A glycine ends the chain of the molybdopterin synthase sulfur carrier subunit, and in this protein family it carries the sulfur. The target here is the Cellulomonas protein, and the site takes in that glycine's tail along with nearby strands, loops and helices. The binder is a nanobody. All structures and changes in binding described here are computed predictions, not laboratory observations.

Target sequence: MTATMLLPAVLAGRAGGARTLHVTGATIAEVLEHVGAEHADLVEVIRGREGLSRYVNVYVNEVDVRGSGGLDTPVAAGDEIAVIPAVAGG

Starting nanobody: DVQLVESGGGLVQPGGSLRLSCAASGFTESFSFDGWFRQAPGKEREFIGAILIENGKTYYAVSEKGRFTISRDNSKNTLYLQMNSLRPEDTAVYYCAAEAVKFRSPSDAEEEMYWGQGTLVTVSS

Structure prediction before any mutation:
């Protein structure tokens, strides 16, 4: 069983055009490591050197991870991870 | 071209309510999500929340305390922001944003983020 990562259209190009990825990992950090093995360019937009990027918000089952454990937020099979743009773009 | 037009802003007393609307016009193929942002004087534009079209679920900024509700009327292609218990610090220009897929041909799609001009909300006695 895997979790599902939902991507905004503006990031899909960094995931081979995929809007949905099936991912594994016990925490957001582990999920991002797994995703980064195949889609390093995508993870670079989601995670910066100092943690989660200010350009996106990451939700686990509609709960912003910054209001819980950040990168240490638990992820279980069947969870939905949504990546939502958080800063105005052009 | 897709255009977003916000409306419903204005002057309201503290404790009051307003409902903002964001009507999309022009030719569109589909939207990935619709969202609300605001910008207070001298501050950076701040994310309020979004609705994801694919699942109908709403996602709010961690700072949001449940006074604002996002909804969408798909038949009218209109996004709403219901604001309750307004405070002077809610004074800002409110913007809607939409992510849309645009097809140039049956096999060639383009994703774009669209912004409205903004609507001013002033909360003051």
């Amino acid at each position: 069983m895997t979790a599902t990562m939902l991507l905004p259209a503006v990031l899909a190009g960094r995931a081979g055009g995929a809007r949905t990825l099936h991912v594994t990992g016990a925490t957001i950090a582990e999920v991002l490591e797994h995703v980064g093995a195949e889609h390093a360019d995508l993870v670079e937009v989601i995670r910066g050197r100092e943690g989660l990027s200010r350009y996106v918000n990451v939700y686990v089952n509609e709960v912003d991870v910054r209001g819980s454990g950040g990168l240490d937020t638990p992820v279980a099979a069947g969870d939905e991870i949504a990546v939502i743009p958080a800063v105005a773009g052009g | 071209d897709v255009q977003l037009v916000e409306s419903g802003g204005g002057l309201v007393q503290p404790g009051g309510s307003l409902r903002l609307s964001c009507a999309a016009s022009g030719f569109t193929e589909s939207f990935s999500f619709d969202g609300w942002f605001r910008q207070a004087p001298g501050k950076e534009r701040e994310f309020i929340g979004a609705i994801l079209i694919e699942n109908g679920k709403t996602y709010y900024a961690v700072s949001e305390k449940g006074r604002f509700t996002i909804s969408r009327d798909n038949s009218k292609n209109t996004l709403y922001l219901q604001m309750n218990s307004l405070r002077p610090e809610d004074t800002a220009v409110y913007y809607c944003a939409a992510e849309a897929v645009k097809f140039r041909s049956p096999s060639d799609a383009e994703e774009e983020m669209y912004w409205g001009q903004g609507t001013l909300v002033t909360v003051s006695s």

Numbering runs sequentially along each chain, without an antibody scheme. At the start, binder Phe33, Phe47 and Tyr59 cover a nonpolar stretch between target Ala82 and Ala86, while binder Glu99 hydrogen-bonds to the backbone of target Ala9 and Val10. Each variant is built on, and compared with, the best design so far, called the incumbent.

What happens on changing glutamate 112 to tyrosine in the binder's CDR3?

Result: The swap is predicted to be severely damaging and is dropped. Glu112 has no stable contact with the target, and the variant cannot be placed reliably, so contacts offer no explanation.

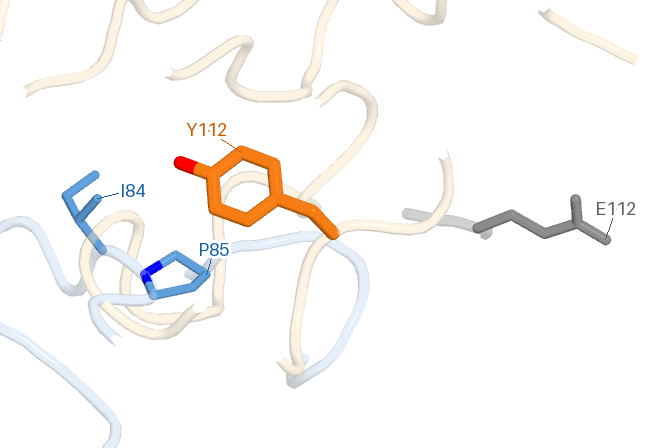
Glutamate 112 to tyrosine, overlaid on the earlier pose near target Ile84 and Pro85, with the old side chain gray, the new one orange and target residues blue. Each close-up shows one of several predicted models, with close polar atoms joined by dashes; the text follows the consensus of the predictions, so the two can differ.

How does the binder fare with phenylalanine 31 to leucine and phenylalanine 33 to isoleucine in CDR1, plus valine 101 to glutamate and proline 106 to aspartate in CDR3?

Result: The set is predicted to be tolerated, with no real gain, so the incumbent stays. Position 33 trades target Pro85 for neighboring Ile84, one nonpolar contact for another. Position 101 gives up a glancing touch on target Arg19, and the other two remain disengaged.

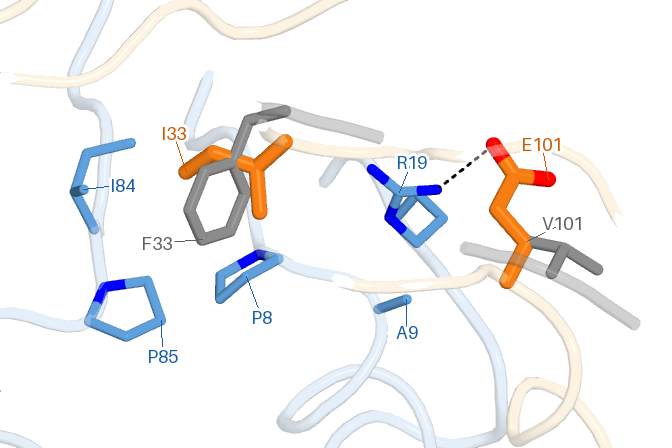
Phenylalanine 33 to isoleucine and valine 101 to glutamate, with target Pro8, Ala9, Arg19, Ile84 and Pro85.

What if phenylalanine 31 to leucine and phenylalanine 33 to isoleucine come with asparagine 55 to serine and threonine 58 to lysine in CDR2?

Result: This variant ranks lower. Ile33 now meets target Pro8 instead of Pro85, and Ser55 loses the asparagine's faint contacts with target Leu6 and Glu80. Position 31 stays unengaged and 58 still grazes target Glu62. These small shifts single out no cause.

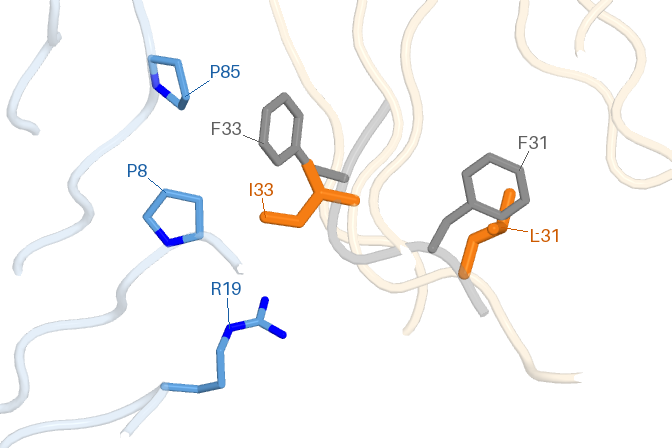
Phenylalanine 33 to isoleucine and phenylalanine 31 to leucine, with target Pro8, Arg19 and Pro85.

What follows from alanine 50 to glycine, glutamate 54 to leucine and lysine 57 to aspartate, all in CDR2?

Result: The calculation strongly disfavors the variant and finds no dependable pose. In the incumbent, Ala50 grazes target Ile84, Glu54 forms a salt bridge with target Arg19, and Lys57 pairs with target Glu62 and Glu80. Removing those bridges and setting an aspartate beside two glutamates plausibly hurts.

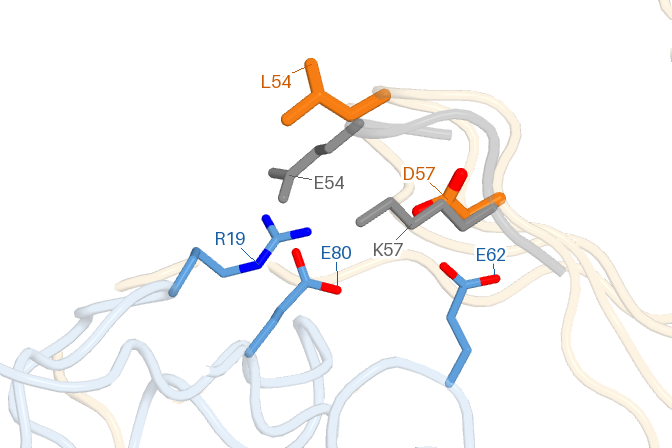
Glutamate 54 to leucine and lysine 57 to aspartate, overlaid on the earlier pose with target Arg19, Glu62 and Glu80.

In CDR3, what comes of phenylalanine 103 to serine, aspartate 108 to proline, alanine 109 to phenylalanine and glutamate 111 to tryptophan?

Result: The variant comes out ahead in the prediction and becomes the incumbent. None of the old residues holds a contact. Now Trp111 lies against target Val10, Leu11, Tyr55, Val56 and Pro85, Phe109 meets target Val45 and Tyr55, and Pro108 brushes target Arg14 and Val45. Ser103 stays free. Covering this hydrophobic patch probably helps, though no swap is isolated.

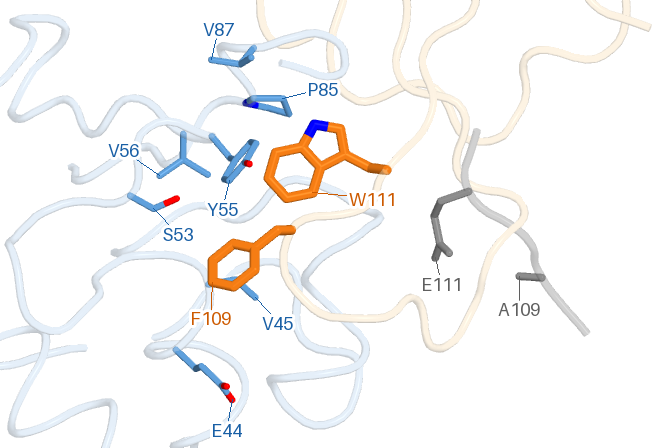
Glutamate 111 to tryptophan and alanine 109 to phenylalanine near target Val45, Tyr55, Val56 and Pro85, with the old binder overlaid on the new pose.

What about alanine 50 to glycine, leucine 52 to phenylalanine and glutamate 54 to leucine in CDR2, with proline 108 to glutamate in CDR3?

Result: The combination is disfavored by the calculation. Phe52 adds target Leu6, Leu7 and Pro8 to leucine's contact with Ile84, but the bridge to target Arg19 goes, as do the light touches at 50 and 108. The binder also shifts, parting its Phe33, Tyr59 and Phe109 from their packing or hydrogen bonding with target Pro85, Glu80 and Tyr55, respectively.

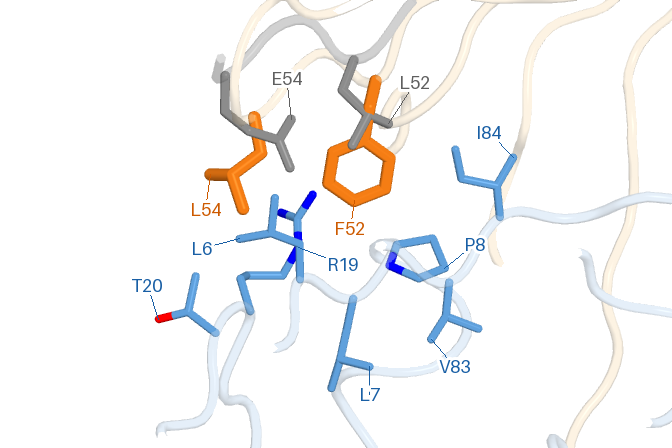
Leucine 52 to phenylalanine and glutamate 54 to leucine, with target Leu6, Leu7, Pro8, Arg19 and Ile84.

How does leucine 52 to tryptophan do alone?

Result: It is predicted to be advantageous and is kept. Where leucine reaches only target Ile84, the broad indole also spans Leu6, Leu7 and Pro8. Binder Ser32 and Phe33 settle against that proline too. The likely benefit is more buried nonpolar surface across two target segments.

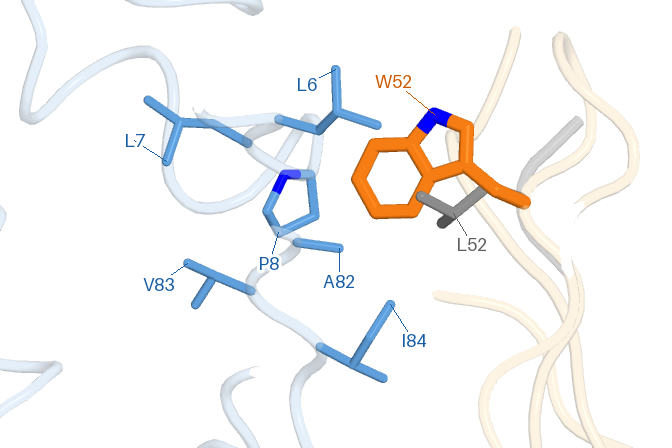
Leucine 52 to tryptophan, with target Leu6, Leu7, Pro8 and Ile84.

What is the effect of phenylalanine 33 to isoleucine, tryptophan 52 to isoleucine and tryptophan 111 to phenylalanine, one in each CDR?

Result: The variant comes out behind in the prediction. Ile33 loses target Pro85, Ile52 retains only target Ile84, and Phe111 reaches just target Ala9 and Val10. Binder Ser32 also loses its hydrogen bond to the target backbone. Shrinking three side chains together seems to leave too much surface uncovered.

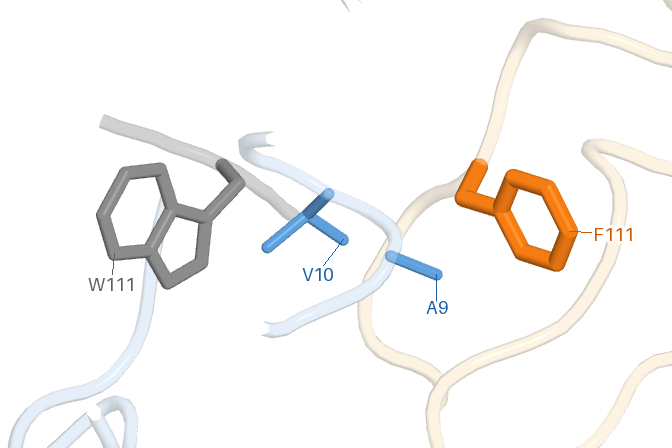
Tryptophan 111 to phenylalanine near target Ala9 and Val10, with the old binder overlaid on the new pose.

What does glutamate 112 to tyrosine do in the present incumbent?

Result: This time it ranks higher and is carried forward. Unlike the unengaged glutamate, Tyr112 rests on target Pro85 and hydrogen-bonds to its backbone. Framework Phe37 gains target Val87 and the bridge to target Arg19 forms again, although binder Tyr59 loses its hydrogen bond to target Glu80. The swaps adopted meanwhile may position CDR3 so that the tyrosine fits, a reminder that a swap's value depends on its surroundings.

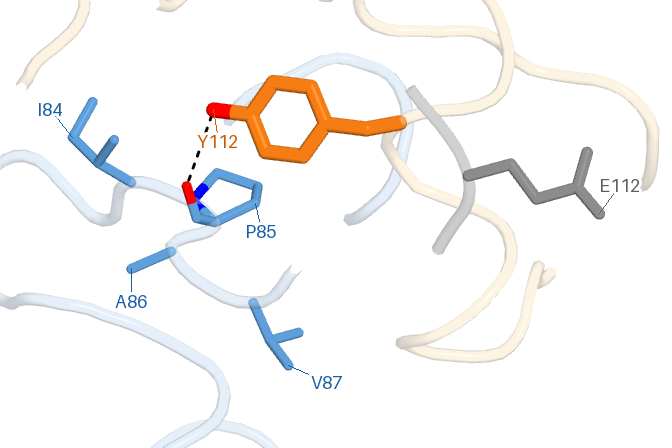
Glutamate 112 to tyrosine, with target Ile84, Pro85, Ala86 and Val87.

One position along, what about methionine 113 to glutamate?

Result: The ranking is essentially level, and the incumbent stands. Neither side chain engages the target. Elsewhere, hydrogen bonds to target Glu62 and Glu80 appear while contacts with target Ala9, Val10 and Arg19 go, perhaps an even trade.

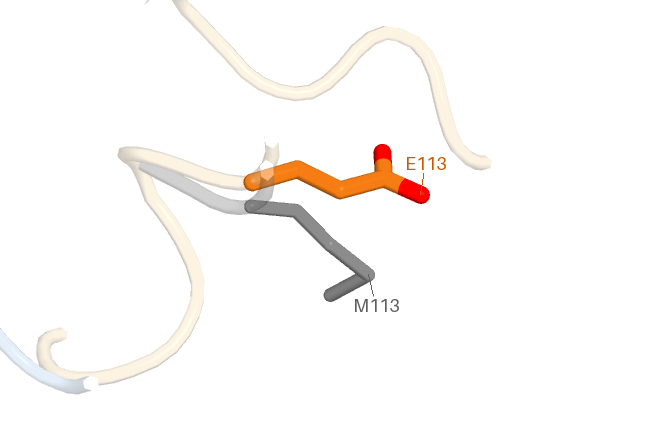
Methionine 113 to glutamate, with no target residue near enough to draw.

What happens with tyrosine 59 to methionine in the binder's CDR2?

Result: The variant ranks far lower. Methionine keeps contact with target Tyr59, Ala82 and Ile84 but misses Glu62, and binder Glu54 loses its salt bridge. A flexible chain may replace a flat ring poorly here, though the contact changes look modest for so large a drop.

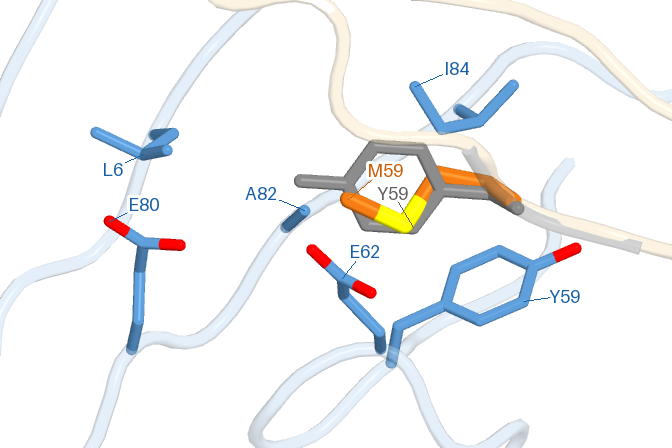
Binder tyrosine 59 to methionine, with target Tyr59, Glu62, Ala82 and Ile84.

How does tyrosine 112 to methionine compare?

Result: The swap is predicted to be damaging. Methionine still lies against target Pro85 but has no hydroxyl to donate a hydrogen bond to its backbone, and binder Phe37 loses target Ala86. Nonpolar contact alone appears to do only part of the tyrosine's job.

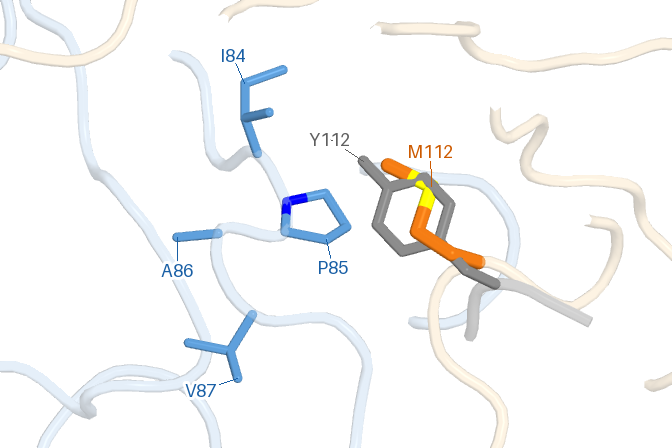
Tyrosine 112 to methionine, with target Ile84, Pro85, Ala86 and Val87.

What if the binder combines tyrosine 59 to phenylalanine, proline 106 to methionine and tryptophan 111 to isoleucine?

Result: It falls far behind in the prediction. Phe59 preserves the tyrosine's partners. Met106 only skims target Val10 and Arg14, where proline has close packing and a backbone hydrogen bond, and Ile111 abandons target Leu11, Val45, Tyr55 and Val56. The CDR3 losses are the likelier cause, but the swaps cannot be separated.

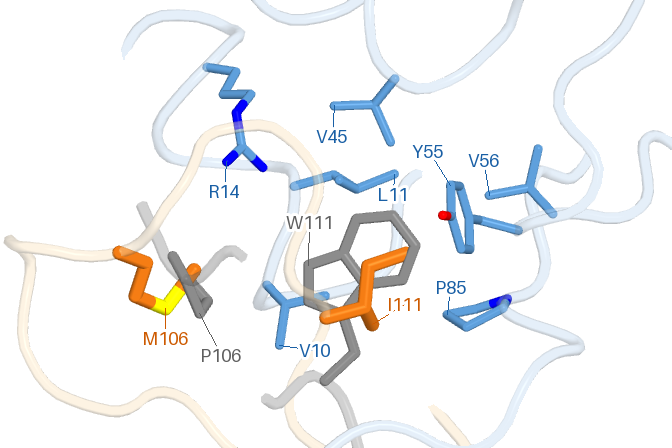
Tryptophan 111 to isoleucine and proline 106 to methionine, with target Val10, Leu11, Arg14, Val45 and Tyr55.

What does serine 105 to tryptophan do in CDR3?

Result: It is predicted to be tolerated, ranking about level, and is not adopted. Serine grazes target Arg14, whereas tryptophan leans on both Arg14 and Asp41. However, binder Pro106 loses its backbone hydrogen bond to that arginine, which may cancel any gain.

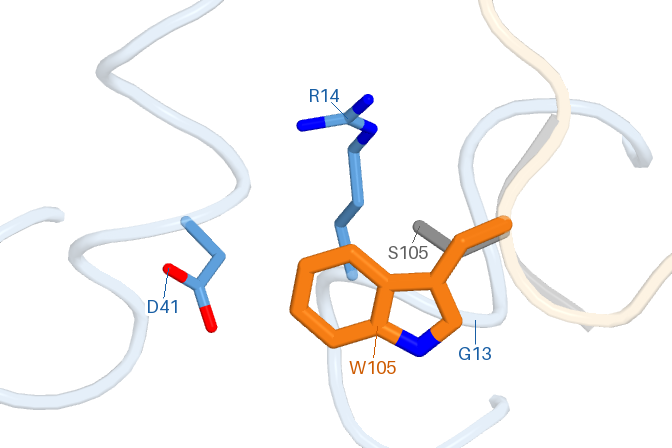
Serine 105 to tryptophan, with target Gly13, Arg14 and Asp41.

How do tryptophan 52 to isoleucine and threonine 58 to lysine in CDR2 fare alongside alanine 100 to arginine and proline 106 to serine in CDR3?

Result: The set is heavily disfavored by the calculation. Ile52 and Ser106 hold none of their predecessors' contacts, while Lys58 and Arg100 merely brush target Glu62 and Val10, as the old residues do. Two anchors seem to be lost with little in return.

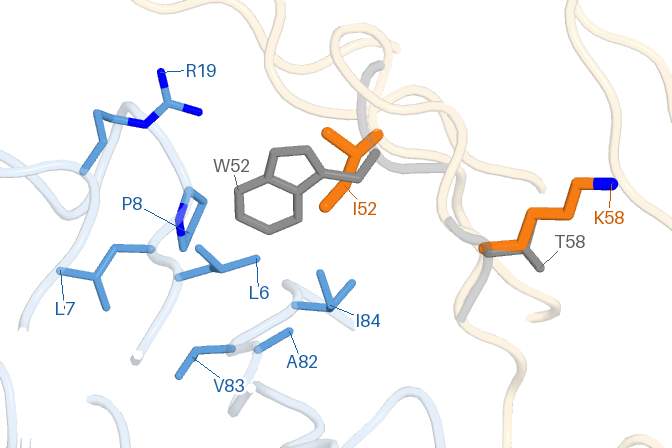
Tryptophan 52 to isoleucine and threonine 58 to lysine, with target Leu6, Leu7, Pro8 and Ile84.

What comes of aspartate 34 to isoleucine in CDR1, with tryptophan 111 to phenylalanine and methionine 113 to glutamate in CDR3?

Result: The variant is favored by the calculation and becomes the incumbent. Phe111 keeps target Val10, Leu11, Val45 and Pro85 but releases Tyr55 and Val56. Binder Phe109 picks up that tyrosine, and binder Thr58 and Tyr59 gain hydrogen bonds to target Glu62 and Glu80, while the bridge to target Arg19 goes. Positions 34 and 113 make no lasting contact. The same gains accompany Glu113 alone without benefit, so contacts do not fully explain the improvement.

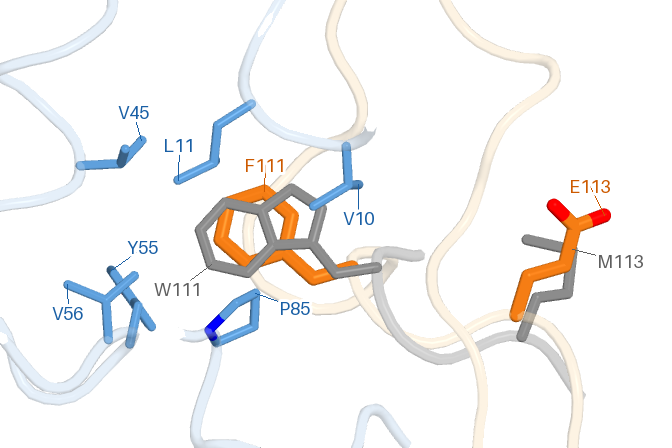
Tryptophan 111 to phenylalanine and methionine 113 to glutamate, with target Val10, Leu11, Val45, Tyr55 and Pro85.

What is the effect of glutamate 99 to phenylalanine in CDR3?

Result: It is predicted to be highly damaging. Glutamate hydrogen-bonds to the backbone of target Ala9 and Val10 at the start of a helix, where exposed amide groups suit a carboxylate. The ring touches target Pro8, Val10 and Pro85 but cannot replace those bonds, and binder Ser32 loses its own bond to target Ala9. Leaving that backbone without partners is probably the cost.

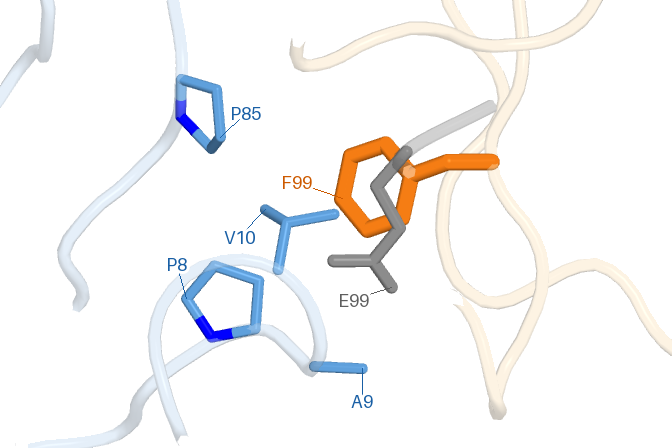
Glutamate 99 to phenylalanine, with target Pro8, Ala9, Val10 and Pro85.

How does the binder respond to tyrosine 59 to valine?

Result: The variant ranks lower. Valine retains target Tyr59 and Glu62 but loses Ala82, Ile84 and the hydrogen bond to Glu80, and binder Thr58 loses its backbone bond. New contacts from framework Val62 to target Asp64 and Arg66 apparently do not compensate.

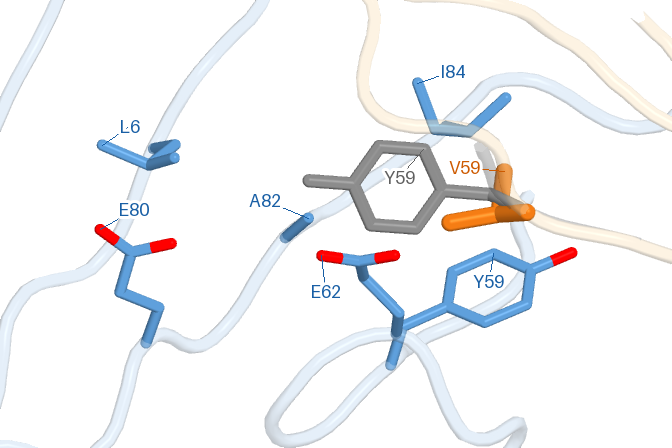
Binder tyrosine 59 to valine, with target Tyr59, Glu62, Glu80, Ala82 and Ile84.

And how does it respond to tyrosine 59 to threonine?

Result: This too comes out behind in the prediction. Like valine, threonine contacts only target Tyr59 and Glu62. It has a hydroxyl, but presumably on too short a side chain to reach target Glu80.

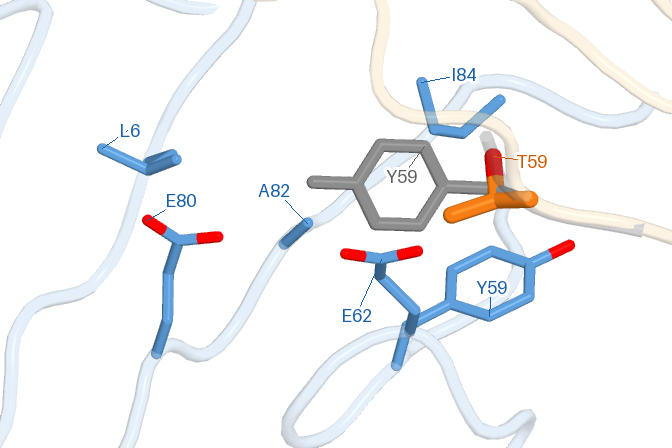
Binder tyrosine 59 to threonine, with target Tyr59, Glu62, Glu80, Ala82 and Ile84.

The best design overall carries Ile34, Trp52, Ser103, Pro108, Phe109, Phe111, Tyr112 and Glu113. It ranks far higher than the start, and its interface is predicted with confidence.

Final sequence: DVQLVESGGGLVQPGGSLRLSCAASGFTESFSFIGWFRQAPGKEREFIGAIWIENGKTYYAVSEKGRFTISRDNSKNTLYLQMNSLRPEDTAVYYCAAEAVKSRSPSPFEFYEYWGQGTLVTVSS

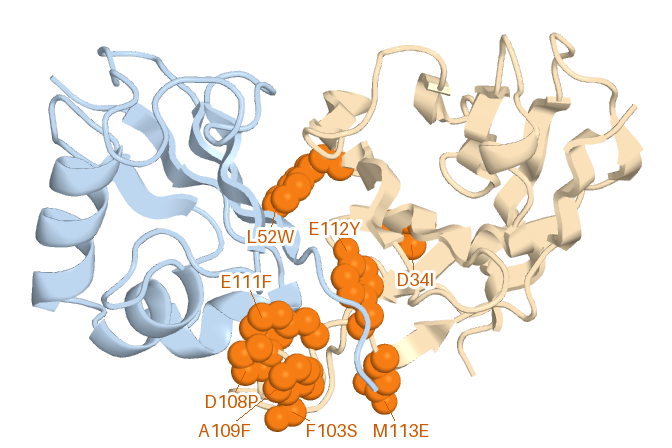
The whole final complex, with the target pale blue, the binder pale orange and side chains that differ from the start as orange spheres.

Against this target, the predictions favor aromatic cover of nonpolar surface, combined with hydrogen bonds to exposed backbone. They prefer tryptophan at binder position 52, over target Leu6 to Pro8 and Ile84. At 111, tryptophan or, in the right company, phenylalanine covers target Val10, Leu11, Val45 and Pro85, supported by binder Pro106, Pro108 and Phe109. Tyrosine is preferred at 112 for target Pro85 and its backbone, and at 59 for its reach from target Glu62 to Ile84. Among charged residues, the favored designs keep Glu99 at the start of the target helix and Lys57 beside target Glu80.

The predictions argue against shortening binder residue 59, putting a nonpolar ring at 99, and combinations that place isoleucine at 52 or 111 or an acid at 57. Extra bulk at 105 brings no predicted gain, and the salt bridge to target Arg19 appears dispensable.